User: How can a small helical binder cover greasy side chains while also satisfying the polar backbone of the loops beside them? That is the problem posed by a site on a YbjN domain-containing protein from Nocardioidaceae.

The target sequence is: MSPADVVRTWLEDNEIAFEETEEGTFSFSLPGEKKLQTPVRLDLGPHALGVHAFVCRRPDEEFERVYRWLLERNMRMYAVAFGIDHHGDIYLDARLPLSSVTTDDLDRLLGSVLTYADEAFNTILELGFESSIRKEWAWRIERGESTANLEAFRGWLEQ

The starting minibinder, of 84 residues, is: MLNEKAEEKLEDFVDYLDEWGAIKDREESLEKIRDSLERNLKEENGLSGFFGELVEEYGLQLVAVFSPKEAFEFYEEAKELANQ

In silico complex, binder last:
């Protein structure tokens, strides 16, 4: 089976809807519990399958704290790493040699991508976005506006 | 209720949310967000209502994809287009 056939088989076996281009690019999302959808792009190159998963946009604050946490977490992760693009947006990234493109190795790799994205999600938001959310909450209270619509943030942030 | 230009802007907004994983079902979310937008455009403090309903529905998923400023800018642009 070609590497592309292996990718298609894995996606179909897992009942994941995907878009495929003529350039060997596969786009799909992985469902999680905390991060409900993790968008993934797979790029077949001549020597490796590139894996790129979007985790979170550039943090609003505390960039050093967020990025340090990610770097430290990378040291204990299987086969993938957190990284940032030139905008500061957070991704999980990996490259799999074509000889390693099997349904078993994809299952382990993409399962890890999902797990790491899902496990890190609340921590990233707590470290890099919480003050902005709490500032909006305080502003609404001060002005006498309803805060019911922000309750969802407080609930999960206080866990 | 939305004119063609405002509907187009709404669809672009929802498409962006879908592409970056903030929503699960594009058509369900489009309908919900359209309903929220149409209701809040009729209110004096509609920006606050719309933003609040969006945050309540999508919460952390939205925060990870779209800044509050960008959400506010979408609303103001949609409002301007709807009034043309």
């Amino acid at each position: 089976m070609s590497p592309a056939d292996v990718v298609r088989t894995w996606l179909e076996d897992n009942e994941i809807a995907f878009e495929e281009t003529e350039e060997g690019t596969f786009s799909f999302s992985l469902p999680g519990e905390k991060k409900l959808q993790t968008p993934v792009r797979l790029d077949l190159g001549p020597h490796a399958l590139g894996v790129h998963a979007f985790v979170c946009r550039r943090p609003d604050e505390e960039f050093e704290r967020v990025y340090r946490w990610l770097l430290e977490r990378n040291m204990r992760m299987y086969a993938v790493a957190f990284g940032i693009d030139h905008h500061g947006d957070i991704y999980l990234d990996a490259r799999l040699p074509l000889s390693s493109v099997t349904t078993d190795d994809l299952d382990r790799l993409l399962g890890s991508v999902l797990t790491y994205a899902d496990e890190a999600f609340n921590t990233i938001l707590e470290l890099g976005f919480e003050s902005s959310i709490r500032k909006e909450w305080a502003w609404r209270i001060e002005r006498g506006e309803s805060t019911a619509n922000l309750e969802a943030f407080r609930g999960w942030l206080e866990q | 209720m939305l004119n063609e230009k405002a509907e187009e802007k709404l669809e672009d907004f929802v498409d962006y949310l879908d592409e970056w994983g903030a929503i699960k079902d594009r058509e369900e979310s489009l309908e919900k967000i359209r309903d929220s937008l149409e209701r809040n455009l009729k209110e004096e403090n509609g920006l606050s209502g719309f933003f609040g309903e969006l945050v309540e529905e999508y919460g952390l998923q939205l925060v990870a994809v779209f800044s509050p400023k960008e959400a506010f800018e979408f609303y103001e642009e949609a409002k301007e287009l709807a009034n043309q």

Reply: It needs both a close nonpolar fit and well-placed hydrogen bonds, since burying a polar group without a partner is costly. All structures and binding effects described here are computed predictions, with no laboratory measurement behind them.

At the start, binder helix 4 sets L60, Q61, V63 and A64 against a surface that includes target F121, L125, F129 and I133, and hydrogen bonds to target loop residues K34, L36 and R57. Binder helices 1 and 3 also make contact.

User: What happens with W20H and F72V together?

Reply: This variant is predicted to bind more tightly, and it becomes the baseline on which further mutations are made. In helix 1, histidine rests against target F54, as tryptophan does. Position 72, in helix 5, has no lasting contact with either side chain. The binder shifts on the target, so the smaller residues may allow better seating, but neither mutation can be credited alone.

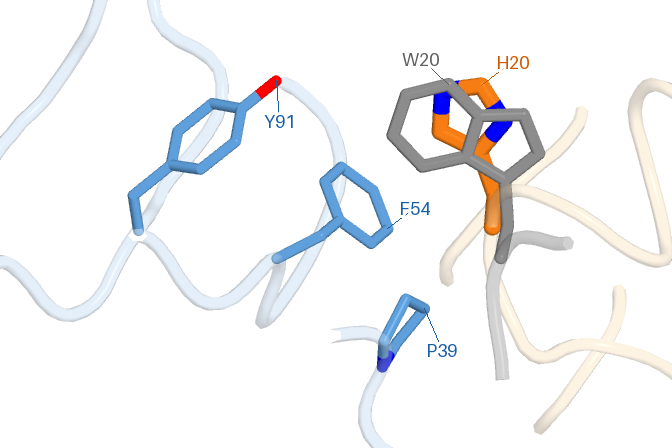
W20H near target P39, F54 and Y91, with the old side chain gray, the new one orange and target residues blue. The close-ups each come from a single predicted structure, whose polar contacts are dashed; only those that persist from model to model count as bonds in the text.

User: What does Q61I do in helix 4?

Reply: Computed binding goes down, so Q61 stays. Glutamine hydrogen bonds to the backbone of target K34 and L36 while lying against L36 and F121. Isoleucine has no amide and keeps only the F121 contact. A new hydrogen bond from the backbone of binder F66 to target R57 apparently fails to compensate.

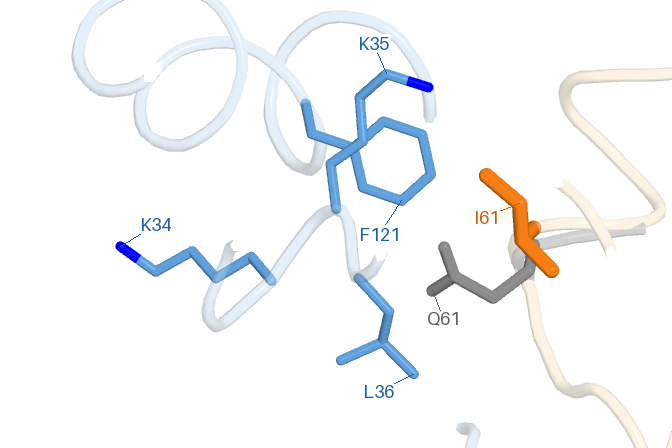
Q61I beside target K34, K35, L36 and F121.

User: And the charge reversal K69D in helix 5?

Reply: It is predicted to improve binding and joins the baseline. Neither lysine nor aspartate steadily touches the target here. Elsewhere, binder K24 now meets target L36, and binder V65 meets target F54. This suggests an indirect effect, perhaps through charge balance or helix placement.

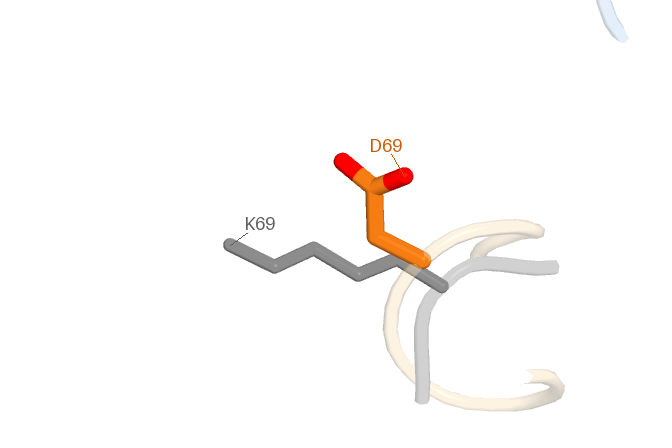
K69D, with no target residue near enough to be drawn.

User: How about V55R with V65Q?

Reply: The pair is predicted to impair binding severely and is dropped. In the baseline, V55 in helix 3 grazes target N149, and V65 in helix 4 lies against target F54. The variant cannot be placed reliably on the target, so its contacts are unknown. A long charged residue at 55 or a polar one against the aromatic ring could each be responsible.

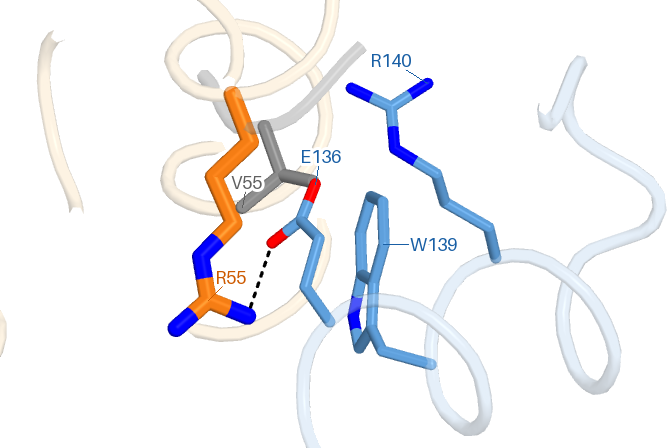
V55R with target E136, W139 and R140.

User: What about V63M in helix 4?

Reply: This variant is predicted to bind more weakly, and valine is retained. V63 nestles against target F129 and I133 while its backbone hydrogen bonds to target R57. Methionine keeps that bond and the I133 contact but trades F129 for E136. Binder K24 and V65 also lose their contacts, so the longer side chain may disturb how the binder sits.

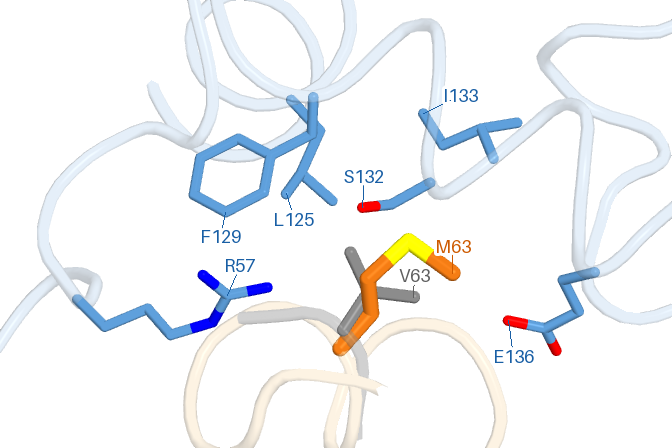
V63M among target R57, L125, F129, S132, I133 and E136.

User: What follows from S67F, in the loop after helix 4?

Reply: Computed binding goes down sharply, leaving the baseline as it is. Serine only brushes target R57, and with phenylalanine no dependable bound arrangement emerges. The ring may crowd this edge of the interface or reshape the loop, though there are no contacts to confirm either idea.

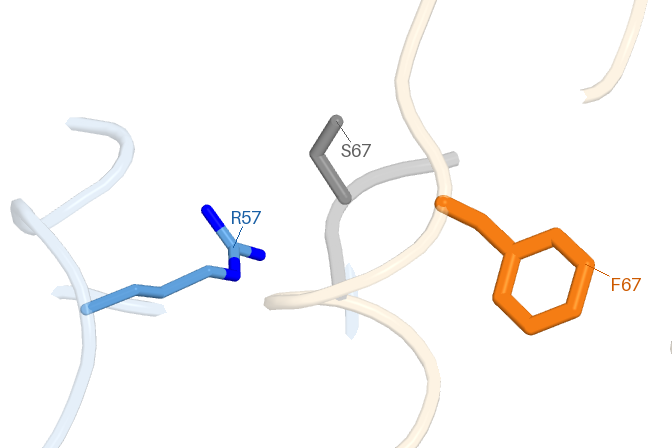
S67F near target R57, with the variant laid onto the earlier design's pose.

User: Suppose Q61N is combined with S67G?

Reply: The combination is predicted to diminish binding and is set aside. Asparagine preserves the hydrogen bonds to the target K34 and L36 backbone, along with the packing on L36 and F121. Glycine lightly touches target R57 and W137. Binder A64 gains target L125, while binder V65 loses target F54. These modest changes give no clear explanation, and either the shorter amide or a floppier loop could be at fault.

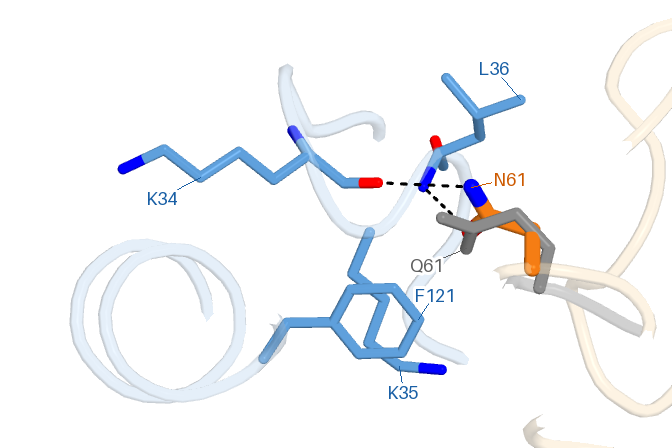
Q61N with target K34, K35, L36 and F121, the old binder laid onto the new pose.

User: How do V55I and L60K fare?

Reply: Predicted binding is essentially unchanged, and neither is adopted. In helix 4, L60 lies against target F121, L125 and F153. Lysine keeps these partners, presumably through its hydrocarbon stem, and adds a hydrogen bond to target N122. I55 goes beyond valine's faint contact, meeting target E136 and bonding through its backbone to target N149. Binder K24 and V65 lose their contacts, however, so gains and losses may cancel.

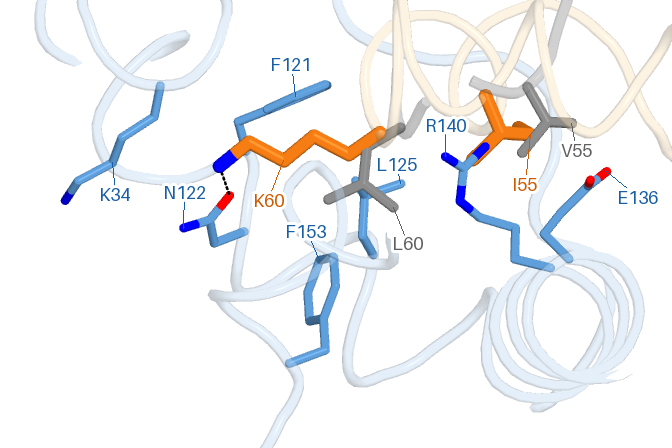
L60K and V55I with target K34, F121, N122, L125, E136, R140 and F153.

User: What is the effect of F51M in helix 3?

Reply: It is predicted to boost binding, and M51 is carried forward. Although F51 touches target E136 in the starting design, it has no consistent partner in the baseline. Methionine reaches target W137. Its flexible, sulfur-containing chain plausibly fits against the indole more easily than a rigid phenyl ring does.

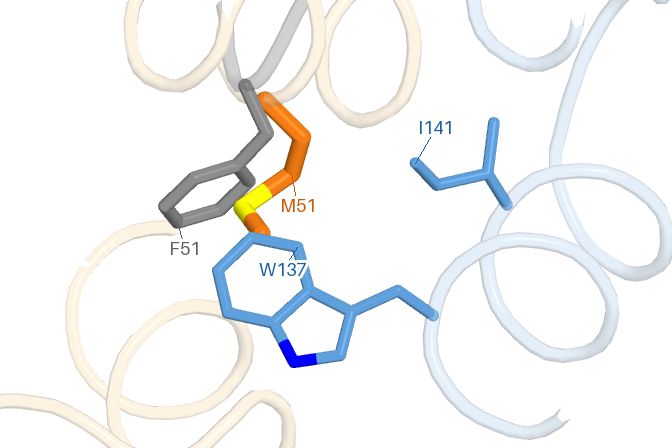
F51M near target W137 and I141, with the old binder laid onto the new pose.

User: And H20F together with V63Q?

Reply: Computed binding goes down, so both are discarded. Position 20 still lies on target F54, and position 63 still touches target F129 and I133 and keeps its backbone bond to R57. The contacts alone therefore do not explain the result. A polar amide may be costly among those nonpolar neighbors, but its effect cannot be separated from that of H20F.

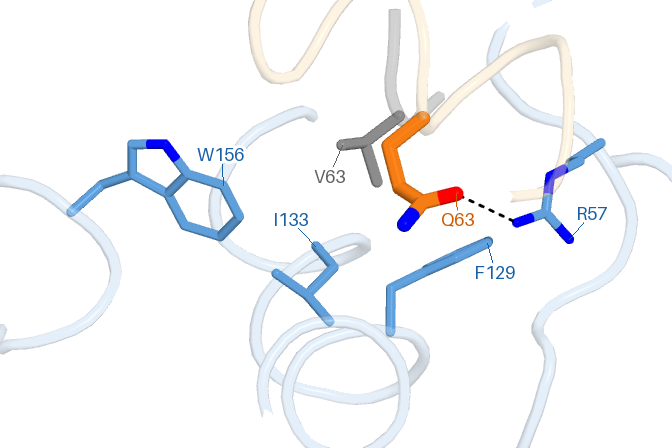
V63Q beside target R57, F129, I133 and W156.

User: What about the loop mutations E44D and F66V?

Reply: With these, computed binding goes up, and both enter the baseline. Position 44 makes no persistent target contact before or after. F66 skims target R57 and W137, whereas valine skims only R57. No new contact accounts for the gain, which might come from the shape of either loop.

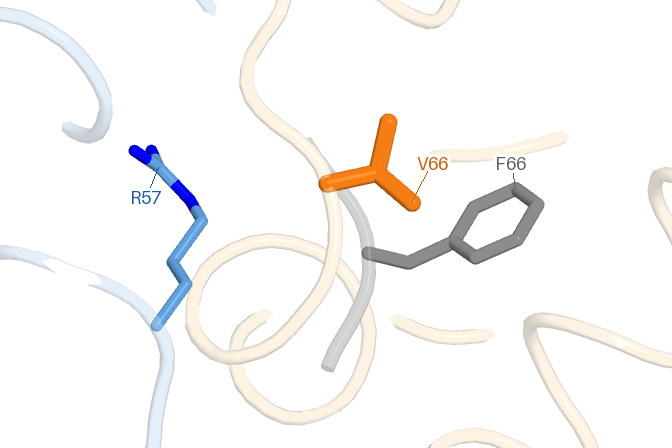
F66V next to target R57.

User: What happens when Q61P accompanies S67G?

Reply: This variant is predicted to bind far more weakly and is rejected. Proline loses glutamine's hydrogen bonds to the target backbone and hardly reaches target L36 and F121. Glycine, like serine, just brushes target R57. Proline also lacks a backbone NH and can distort a helix, making it the likelier cause, although neither mutation is isolated.

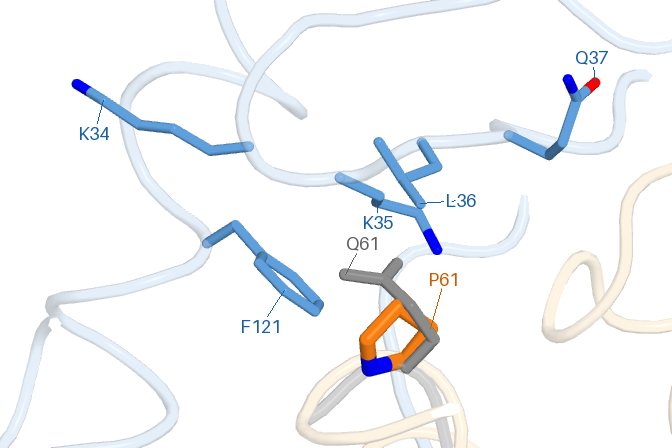
Q61P with target K34, K35, L36, Q37 and F121.

User: How does G52S with V63Y compare?

Reply: Together they are predicted to impair binding, so the baseline holds. In helix 3, where G52 has no regular partner, serine touches target W139 and makes a backbone hydrogen bond to target R140. The backbone of binder V55 also bonds to target N149. Tyrosine keeps the backbone bond to target R57 but leaves F129 and I133 to pack and hydrogen bond with E136. The added polar contacts may not repay the lost nonpolar fit.

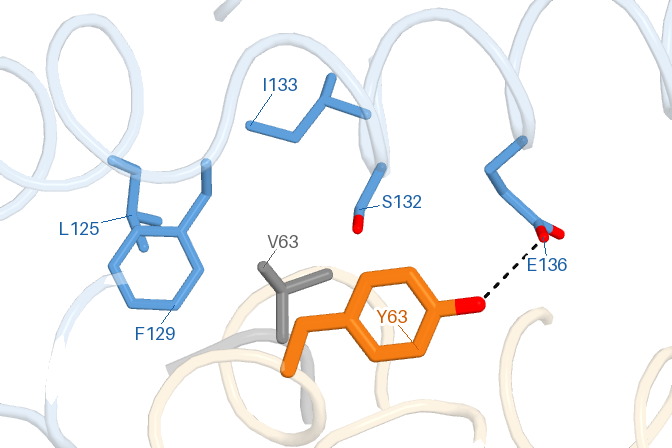
V63Y among target L125, F129, S132, I133 and E136.

User: What does A64K do in helix 4?

Reply: It is predicted to diminish binding greatly, and alanine stays. A64 sits against target F121 and forms a backbone-to-backbone hydrogen bond with target R57. Lysine retains both but extends to target C56 and K35, bringing positive charges close together. Binder Q61 also loses its hold on target F121. Repulsion and crowding are the probable causes.

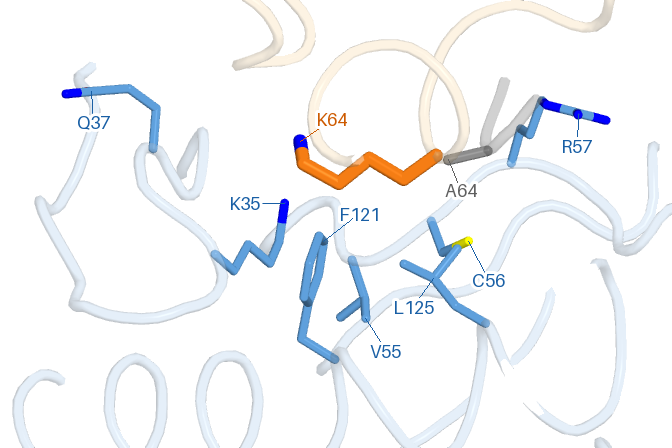
A64K with target K35, Q37, V55, C56, R57, F121 and L125.

User: And V55I paired with V63I?

Reply: The variant is predicted to bind more weakly and is not kept. Where V55 only grazes target N149, isoleucine contacts target E136, W139 and R140, with backbone bonds to R140 and N149. I63 keeps valine's partners and adds target E136. The wider contact does not explain the drop. Every variant with a larger residue at 63 falls short, while V55I also appears in a neutral pair, so extra bulk at 63 is a reasonable but unproven suspect.

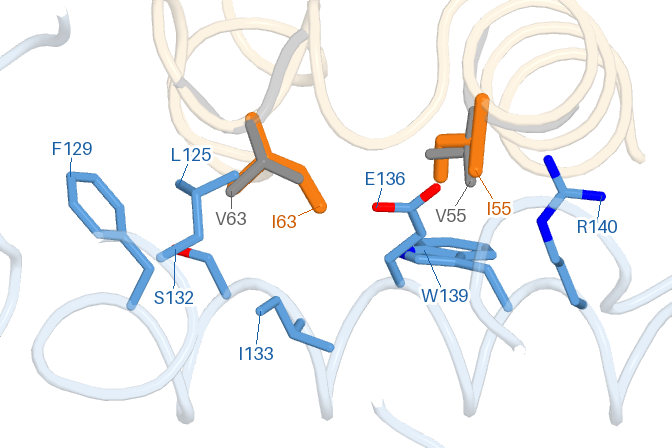
V63I and V55I with target L125, F129, S132, I133, E136, W139 and R140.

User: Which design comes out best overall?

Reply: The baseline carrying W20H, E44D, F51M, F66V, K69D and F72V does. It is predicted to bind much more tightly than the start, and its interface is modelled with confidence.

Its sequence is: MLNEKAEEKLEDFVDYLDEHGAIKDREESLEKIRDSLERNLKEDNGLSGFMGELVEEYGLQLVAVVSPDEAVEFYEEAKELANQ

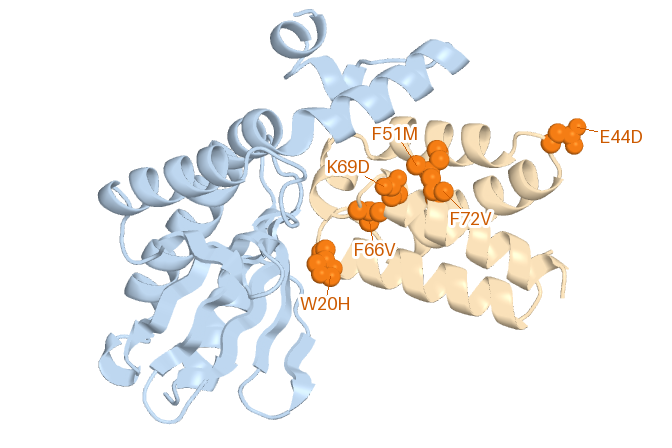
The whole final complex, with the target pale blue, the binder pale orange and side chains that differ from the start as orange spheres.

User: So what does this target want from a binder?

Reply: The predictions favor an interface carried by binder helix 4. Position 60 suits a side chain with enough hydrocarbon to cover target L125 and F153, such as leucine, with lysine tolerated alongside V55I. Position 61 favors glutamine, which bonds to the target K34 and L36 backbone. Valine at 63 fits target F129 and I133, a small alanine at 64 fits target F121, and both backbones bond to target R57. Beyond that helix, the favored design places a histidine ring at 20 against target F54 and has methionine rather than phenylalanine at 51.

The predictions argue against removing the amide at binder position 61, enlarging 63, putting a long positive side chain at 64 near target K35, placing phenylalanine at 67, or combining V55R with V65Q. They favor keeping the compact helix 4 contacts intact while adjusting the residues around them, and they give no assurance that extra contacts will help.